Biochemist: There is a tryptophan in a loop at this site, just ahead of a threonine, an asparagine, a proline and a histidine. It belongs to a copper-binding protein from a Hyphomicrobiales bacterium, possibly one domain of it, and we have a 93-residue minibinder to set against it.

The target: MNRTNAFCAGMFFSVAALTLAAPAYAHHSHANVVEETIELSGTVKEFEWTNPHSWITLDVVNNETGAHQEWLLEARAPAQLLRRGWQRDSLKPGDVVSVTLRPLRSGGPGGLVRLITFPDGSKLQDEQRAPDR

The starting binder: NPNVKFQVFIESPDNVAFSIHKKLKNGNTLEILLNVHIDPDTGEILSYDLLVLILTPDGKSVTYPELFKEIKKKIKKIKTVKDLEKYLKKLVQ

Co-folded model of the target and the binder:
């Protein structure tokens, strides 16, 4: 049976206008990160609540040099985040957070979010939710 | 319909996402976000995540339970993502 690609040919052209390998890129998104997690602390610059994925821009400061680096972190889609207790305003510019993430295999400043921890110890989890039974 | 923005994203052969926004007469916006996992060989819907919100102009949102339940009920009777797209387009006309 054929794929959604055939049914969305015109729309696929629109999506592909800015990307060279959109289907392959989306198919390999989890392959582009390592399995091991790291933890970063930083200041939220933006939280984008959008389909197909939500995005967090985090400003991370190197404590030894004072240098700033922007990290672009991928989170799940809004419907999935809502089930995990997130809301559209769960992260705001200026929020200071610790993020557990699977970093990009390339070593660039990005990855897939697993957990966000706030200074008061409260948490937002993005990984697969616990089984509901 | 100039009040409707209907977007479809093909993330992979087995994942399709819908992002639908409709301006309402009271100035609010209906937002339907739907992520669908499909059998890439048949196009059949295996599972989905649905969110139906009303957005106010000040950037706040609330759920729309009646429409959410209506769409969930209809999706149970829809076999393929092609038919789902047809239904959603008709729904928001």
């Amino acid at each position: 049976m054929n794929r959604t690609n055939a049914f969305c040919a015109g729309m696929f052209f629109s999506v592909a206008a800015l990307t060279l390998a959109a289907p392959a890129y989306a198919h390999h998104s989890h392959a582009n990160v390592v399995e091991e997690t790291i933890e970063l602390s930083g200041t939220v610059k933006e939280f984008e609540w959008t389909n197909p994925h939500s995005w967090i821009t985090l400003d991370v400061v190197n404590n030894e040099t004072g240098a700033h680096q922007e990290w672009l972190l991928e989170a799940r889609a809004p419907a999935q985040l809502l089930r995990r207790g997130w809301q559209r305003d769960s992260l705001k510019p200026g929020d200071v957070v610790s993020v557990t993430l699977r970093p990009l295999r390339s070593g660039g400043p990005g990855g897939l979010v697993r957990l966000i921890t706030f200074p008061d110890g409260s948490k937002l989890q993005d990984e697969q939710r616990a089984p509901d039974r | 319909n100039p009040n409707v923005k209907f977007q479809v994203f093909i993330e992979s052969p087995d994942n399709v996402a819908f992002s639908i926004h409709k301006k309402l007469k009271n100035g609010n916006t209906l937002e339907i976000l739907l992520n669908v996992h499909i059998d890439p060989d048949t196009g059949e819907i295996l599972s989905y995540d649905l969110l139906v919100l009303i957005l106010t102009p000040d950037g706040k949102s609330v759920t729309y339970p009646e429409l959410f339940k209506e769409i969930k009920k209809k999706i149970k009777k829809i076999k393929t993502v092609k038919d789902l797209e047809k239904y959603l387009k008709k729904l928001v006309q």

How do they meet?

Structural biologist: All the structures and binding effects here come from computation, not measurement. The binder presents a four-stranded sheet. Its Phe9, Glu11 and Ala17 rest on target Pro52, and Glu11 also hydrogen-bonds to target His53. Binder Asn35 and the backbone of Phe18 hydrogen-bond to target Asn51. Binder Leu33 and Leu51 lie against the target helix around Pro78, while binder Glu31 and Asp49 form salt bridges with target Arg88 and Arg83, respectively.

Biochemist: Each mutant is compared with the parent, the best design so far. What does F9Y/K82F do, in strand 1 and helix 2?

Structural biologist: It ranks about level with the parent, which stays. Tyr9 covers target Pro52 as phenylalanine does, so either ring seems to serve. Binder Lys82 has no steady partner, and Phe82 finds target Phe7 in a shifted pose, with no net gain for the pair.

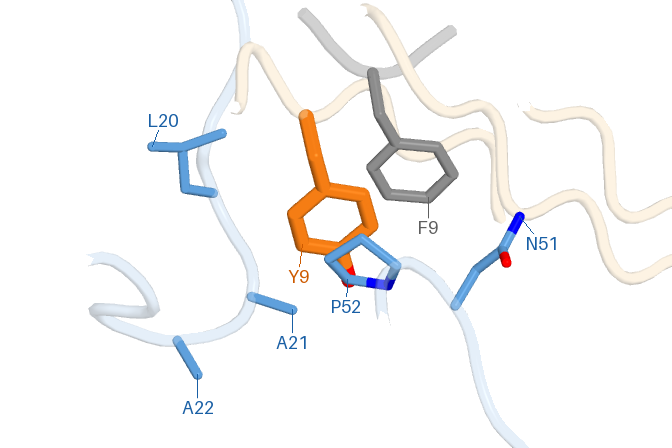
F9Y beside target Asn51 and Pro52, with the old side chain gray, the new one orange and target residues blue. Throughout, dashed lines are the polar contacts of just the one model drawn; the text counts only contacts that most of the models share.

Biochemist: And F6S, earlier in strand 1?

Structural biologist: Predicted binding is essentially unchanged. Neither residue holds a steady contact with the target. The pose shifts and binder Phe9 reaches target Asn51, but the swap is not kept.

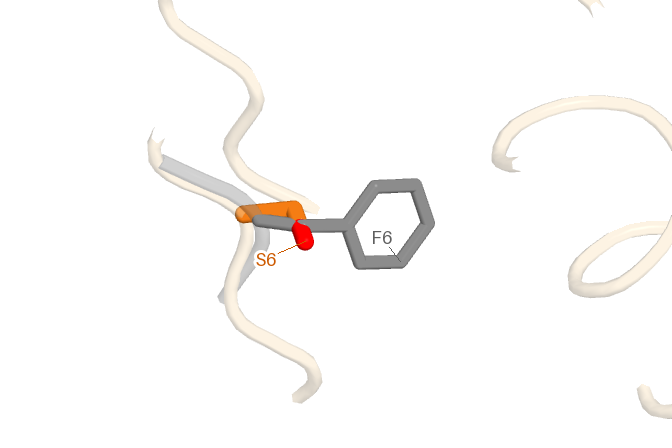
F6S, with no target residue close enough to draw.

Biochemist: A17S adds a hydroxyl in strand 2.

Structural biologist: The mutant is about as likely to bind as the parent, by the model. Alanine sits against target Pro52, whereas serine only grazes it and Asn51. Loosening that small contact appears to cost little.

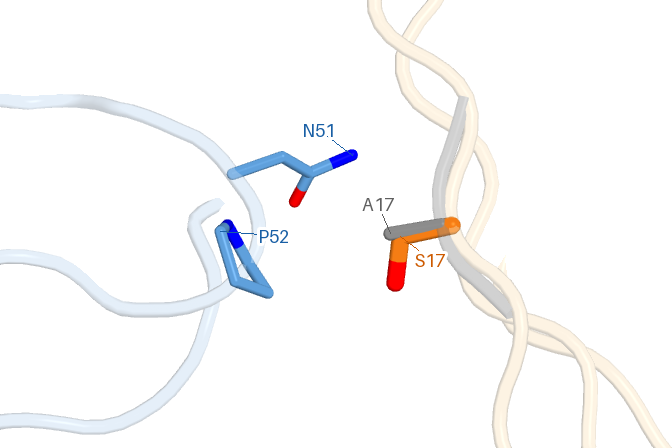
A17S near target Asn51 and Pro52.

Biochemist: What about N35D, in strand 3?

Structural biologist: Predicted binding is far weaker. Binder Asn35 hydrogen-bonds to target Asn51, and with aspartate the model cannot place the binder reliably. The two are nearly the same shape, but aspartate cannot donate a hydrogen bond from its side chain and brings a charge. Either difference could be responsible.

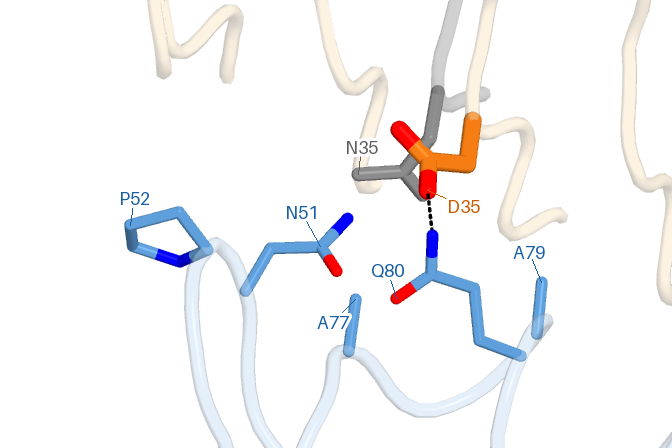
N35D among target Asn51, Pro52, Ala79 and Gln80.

Biochemist: F9A takes the ring off position 9.

Structural biologist: That ranks worse, and no dependable pose emerges. Aromatic faces stack well on proline, and a methyl group presumably cannot replace the cover that phenylalanine or tyrosine gives target Pro52.

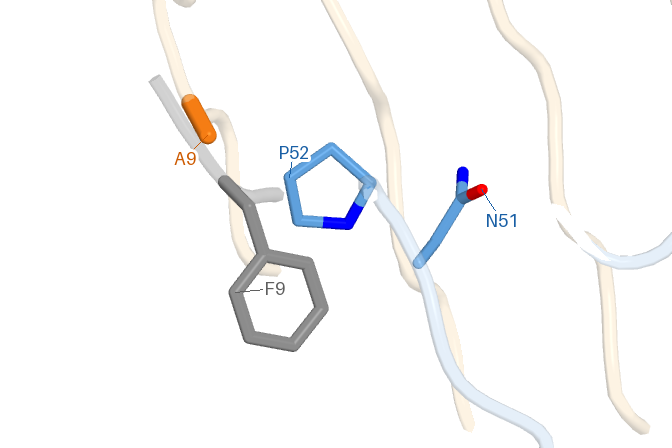
F9A next to target Asn51 and Pro52.

Biochemist: Suppose A17S comes with a strand 1 swap, as V8T/A17S.

Structural biologist: The ranking hardly moves. Binder Val8 only brushes target Met11, and threonine has no steady contact. Ser17 again skims target Asn51 and Pro52, while binder Phe9 picks up Asn51. We keep the parent.

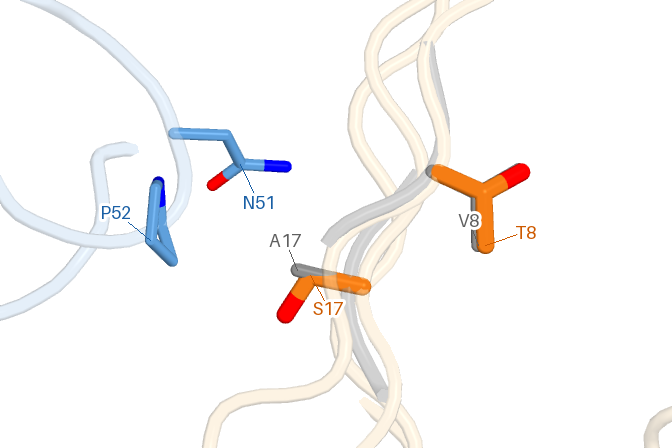
V8T/A17S, with target Asn51 and Pro52.

Biochemist: Does a longer polar residue there, V8Q, differ?

Structural biologist: It is predicted to bind about as tightly as the parent. Glutamine also gives up the faint touch on target Met11, which suggests that position 8 contributes little.

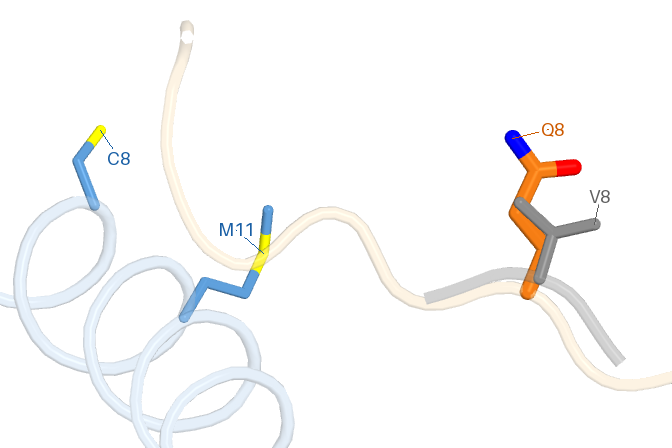
V8Q near target Cys8 and Met11.

Biochemist: Next is E11D/L33W, in strands 1 and 3.

Structural biologist: This mutant ranks better and becomes the parent. Asp11, though shorter, keeps the packing on target Pro52 and His53 and the hydrogen bond to His53. Leu33 touches target Asn51 and Pro78; Trp33 holds both and extends to Trp49 and Thr50. Binder Phe9 also reaches Asn51 as the pose adjusts. The broad indole bridging loop and helix is a plausible cause, but the swaps arrive together, so neither can take sole credit.

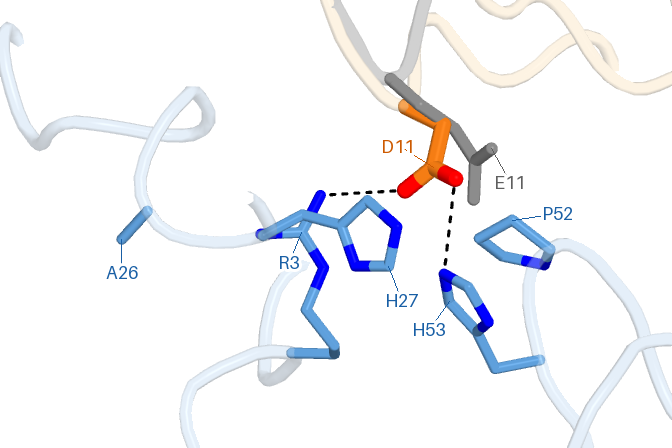
E11D beside target Pro52 and His53.

Biochemist: L53E puts a charge into strand 4.

Structural biologist: Predicted binding is stronger, and the swap is carried forward. Binder Leu53 makes only glancing contact with target Arg88. Glutamate forms a salt bridge with it and hydrogen-bonds to target Trp49, whose ring NH is a natural donor. Polar partners that leucine cannot use probably explain the gain. In the shifted pose, binder Leu51 meets target Trp49 and binder Leu55 rests on Arg88, although binder Asp49 loses its hydrogen bond to target Gln80.

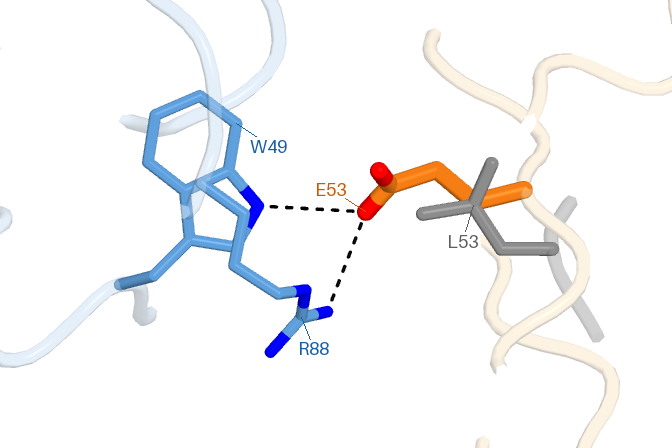
L53E with target Trp49 and Arg88.

Biochemist: Back in strand 1, what comes of F9W/D11Q?

Structural biologist: It is far less likely to bind, by the model, which settles on no convincing pose. In the parent, Phe9 lies on target Thr19, Asn51 and Pro52, and Asp11 bonds to target His53. Tryptophan may be too bulky, or glutamine may be a poor substitute for an acid. This mutant cannot separate the two.

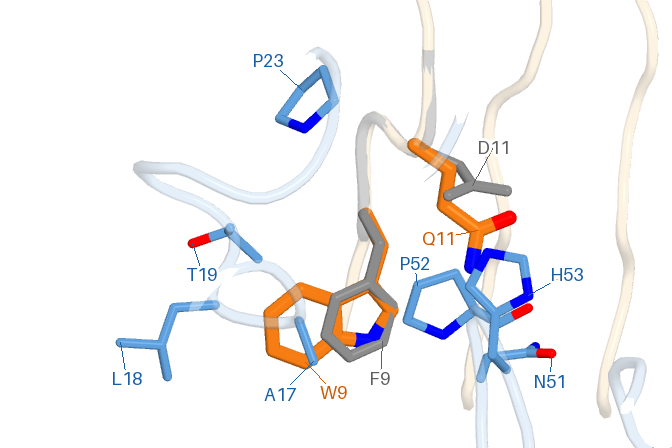
F9W/D11Q around target Thr19, Asn51, Pro52 and His53.

Biochemist: And W33Y/N35D, both in strand 3?

Structural biologist: That ranks far worse. Tyr33 keeps target Trp49 and Pro78 but lets go of Thr50 and Asn51. Asp35 leaves target Asn51 and bonds to Gln80 instead. Binder Ser19 now touches Asn51, but binder Asp11 loses its packing on target His53, and binder Glu53 its bond to target Trp49. Since N35D is damaging alone in the starting design, I cannot say how much tyrosine adds to the loss.

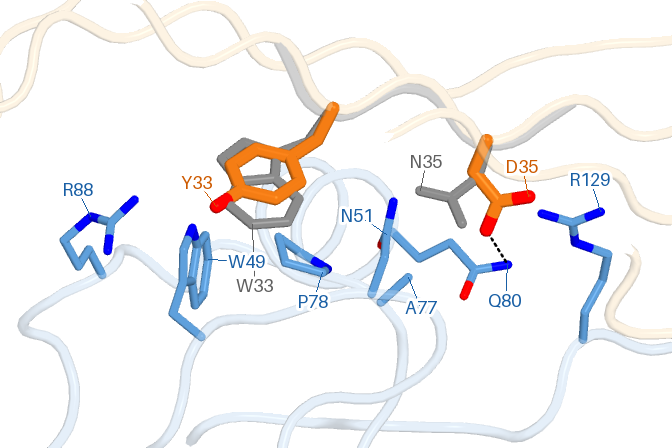
W33Y/N35D among target Trp49, Asn51, Pro78 and Gln80.

Biochemist: L51A trims a side chain in strand 4.

Structural biologist: The mutant is predicted to bind more tightly, so it is the new parent. Binder Leu51 touches target Trp49, Pro78, Ala79 and Leu82, while alanine touches only Ala79. But the pose shifts: binder Asp49 regains its hydrogen bond to target Gln80, and binder Glu53 settles against target Leu82. My inference is that leucine crowds the helix and a smaller residue lets its neighbors seat better.

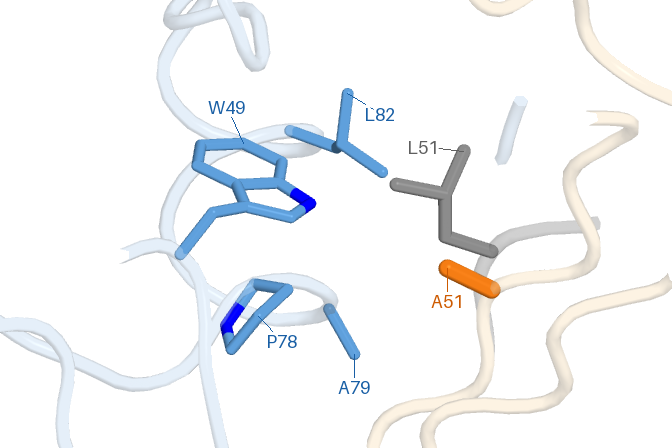
L51A facing target Trp49, Pro78, Ala79 and Leu82.

Biochemist: What if E53Q removes the charge two residues along?

Structural biologist: Predicted binding stays about the same, and glutamate is retained. Gln53 loses the salt bridge to target Arg88 but keeps the hydrogen bond to Trp49 and the contact with Leu82. So the hydrogen bond may matter more than the charge. There could also be compensation, because binder Ser47 now meets target Pro131, and binder Tyr48 lies against target Asp132 with a hydrogen bond between their backbones.

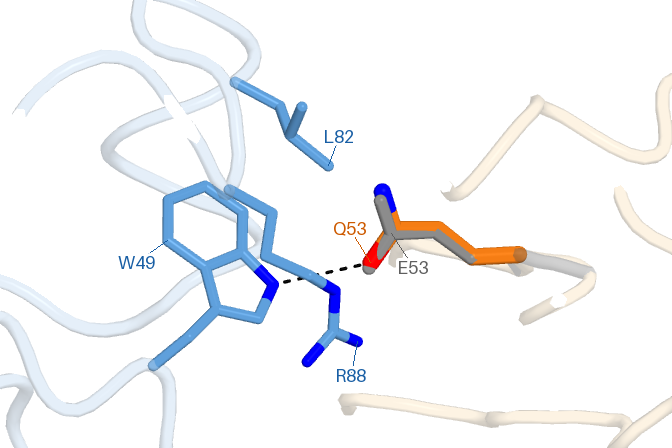
E53Q beside target Trp49, Leu82 and Arg88.

Biochemist: How does W33M fare, with a flexible chain for the ring?

Structural biologist: It is less likely to bind, by the model. Of the tryptophan's partners, target Trp49, Thr50, Asn51 and Pro78, methionine keeps only Pro78. Binder Glu53 also loses target Trp49 and Leu82, and binder Asp49 trades its bond to target Gln80 for packing on Arg83. This single swap suggests that the indole both covers the loop and steadies the surrounding contacts.

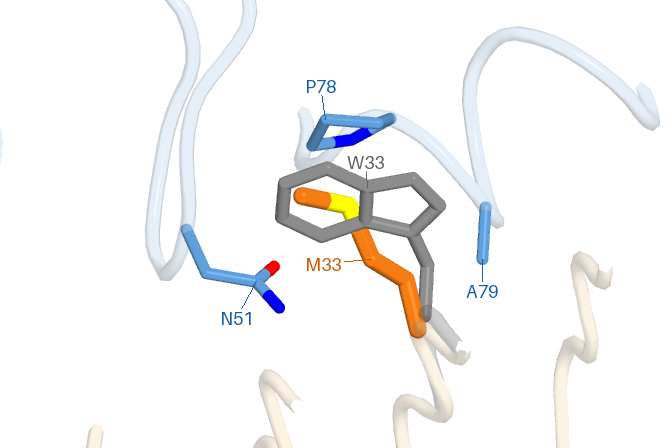
W33M near target Asn51, Pro78 and Ala79.

Biochemist: F18H changes the ring in strand 2.

Structural biologist: It ranks alongside the parent and is not adopted. Position 18 bonds to target Asn51 through its backbone, which histidine does too. New hydrogen bonds, from the backbone of binder Leu34 to target Asn51 and from binder Ser61 to target Arg88, bring no evident benefit.

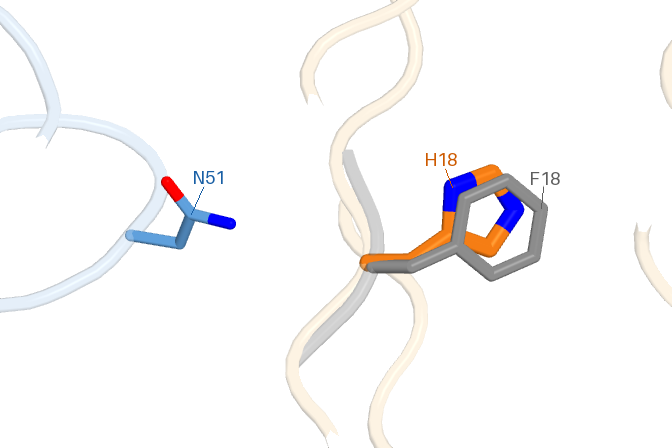
F18H with target Asn51.

Biochemist: What of V4I, near the start of strand 1?

Structural biologist: The model sees no real change in binding. Neither valine nor isoleucine makes steady contact with the target, so the extra carbon has little to act on.

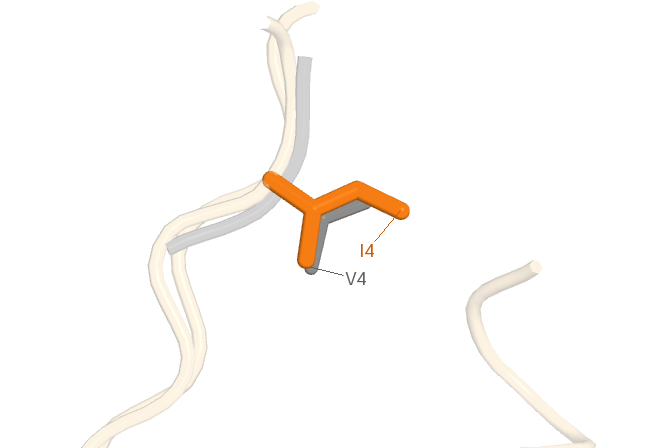
V4I, with no target residue near enough to show.

Biochemist: A51W puts a large ring into strand 4.

Structural biologist: Predicted binding is much weaker, and the binder has no reliable placement. Binder Ala51 sits against target Ala79, where an indole probably cannot fit. With alanine ahead of leucine and tryptophan far behind alanine, the position appears short of room.

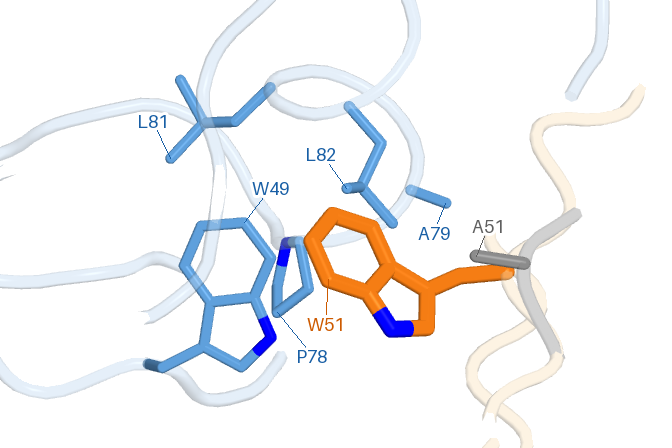
A51W against target Trp49, Pro78, Ala79 and Leu82.

Biochemist: And V4I/L34I, which adds a strand 3 swap?

Structural biologist: It ranks about the same, so the parent stands. Ile4 again has no steady partner, and Ile34 just skirts target Asn51, as leucine does, despite a shift in pose.

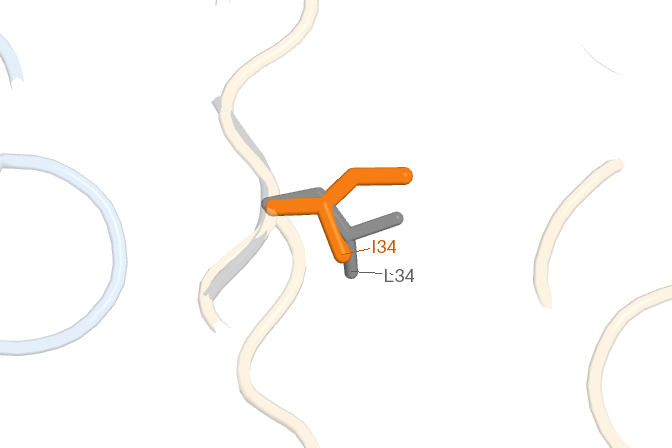
V4I/L34I in a close-up of L34I, with no target residue close enough to draw.

Biochemist: Which design comes out best overall?

Structural biologist: The one carrying E11D/L33W/L51A/L53E. It ranks far better than the start, and its interface is confidently predicted.

Its sequence: NPNVKFQVFIDSPDNVAFSIHKKLKNGNTLEIWLNVHIDPDTGEILSYDLAVEILTPDGKSVTYPELFKEIKKKIKKIKTVKDLEKYLKKLVQ

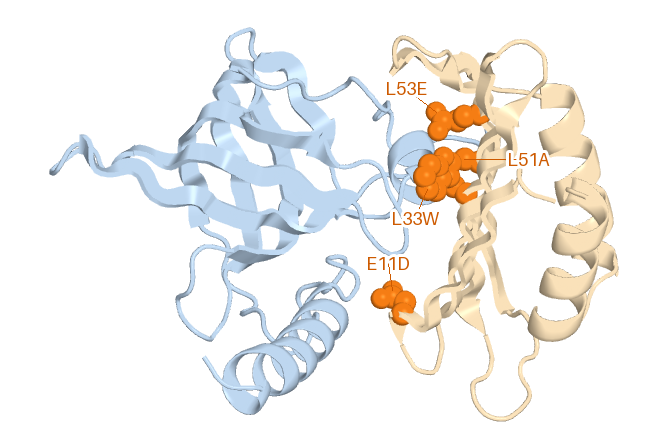
The final complex, with the target pale blue, the binder pale orange and the side chains that differ from the start as orange spheres.

Biochemist: So what does this target want from a binder?

Structural biologist: The predictions favor a sheet that grips the loop from target Trp49 to His53 along with the neighboring helix. On the loop, they favor phenylalanine at binder position 9 over target Pro52, with tyrosine apparently tolerated, and asparagine at 35 to bond with target Asn51, backed by the backbone of 18. Either acid at 11 can bond to target His53. Tryptophan at 33 spans the loop and target Pro78.

Along the helix, they favor alanine at binder position 51, facing target Ala79, and glutamate or glutamine at 53 to bond with target Trp49. Salt bridges complete the modelled interface: binder Glu31 and Glu53 with target Arg88, binder Asp49 with target Arg83 and Arg129, and binder Lys72 with target Asp132. Only the charge at 53 is probed, and it seems dispensable.

They disfavor aspartate at 35, alanine at 9, methionine at 33, bulk at 51 and the F9W/D11Q pair. The swaps tried at binder positions 4, 6, 8, 17, 18 and 34 make little predicted difference.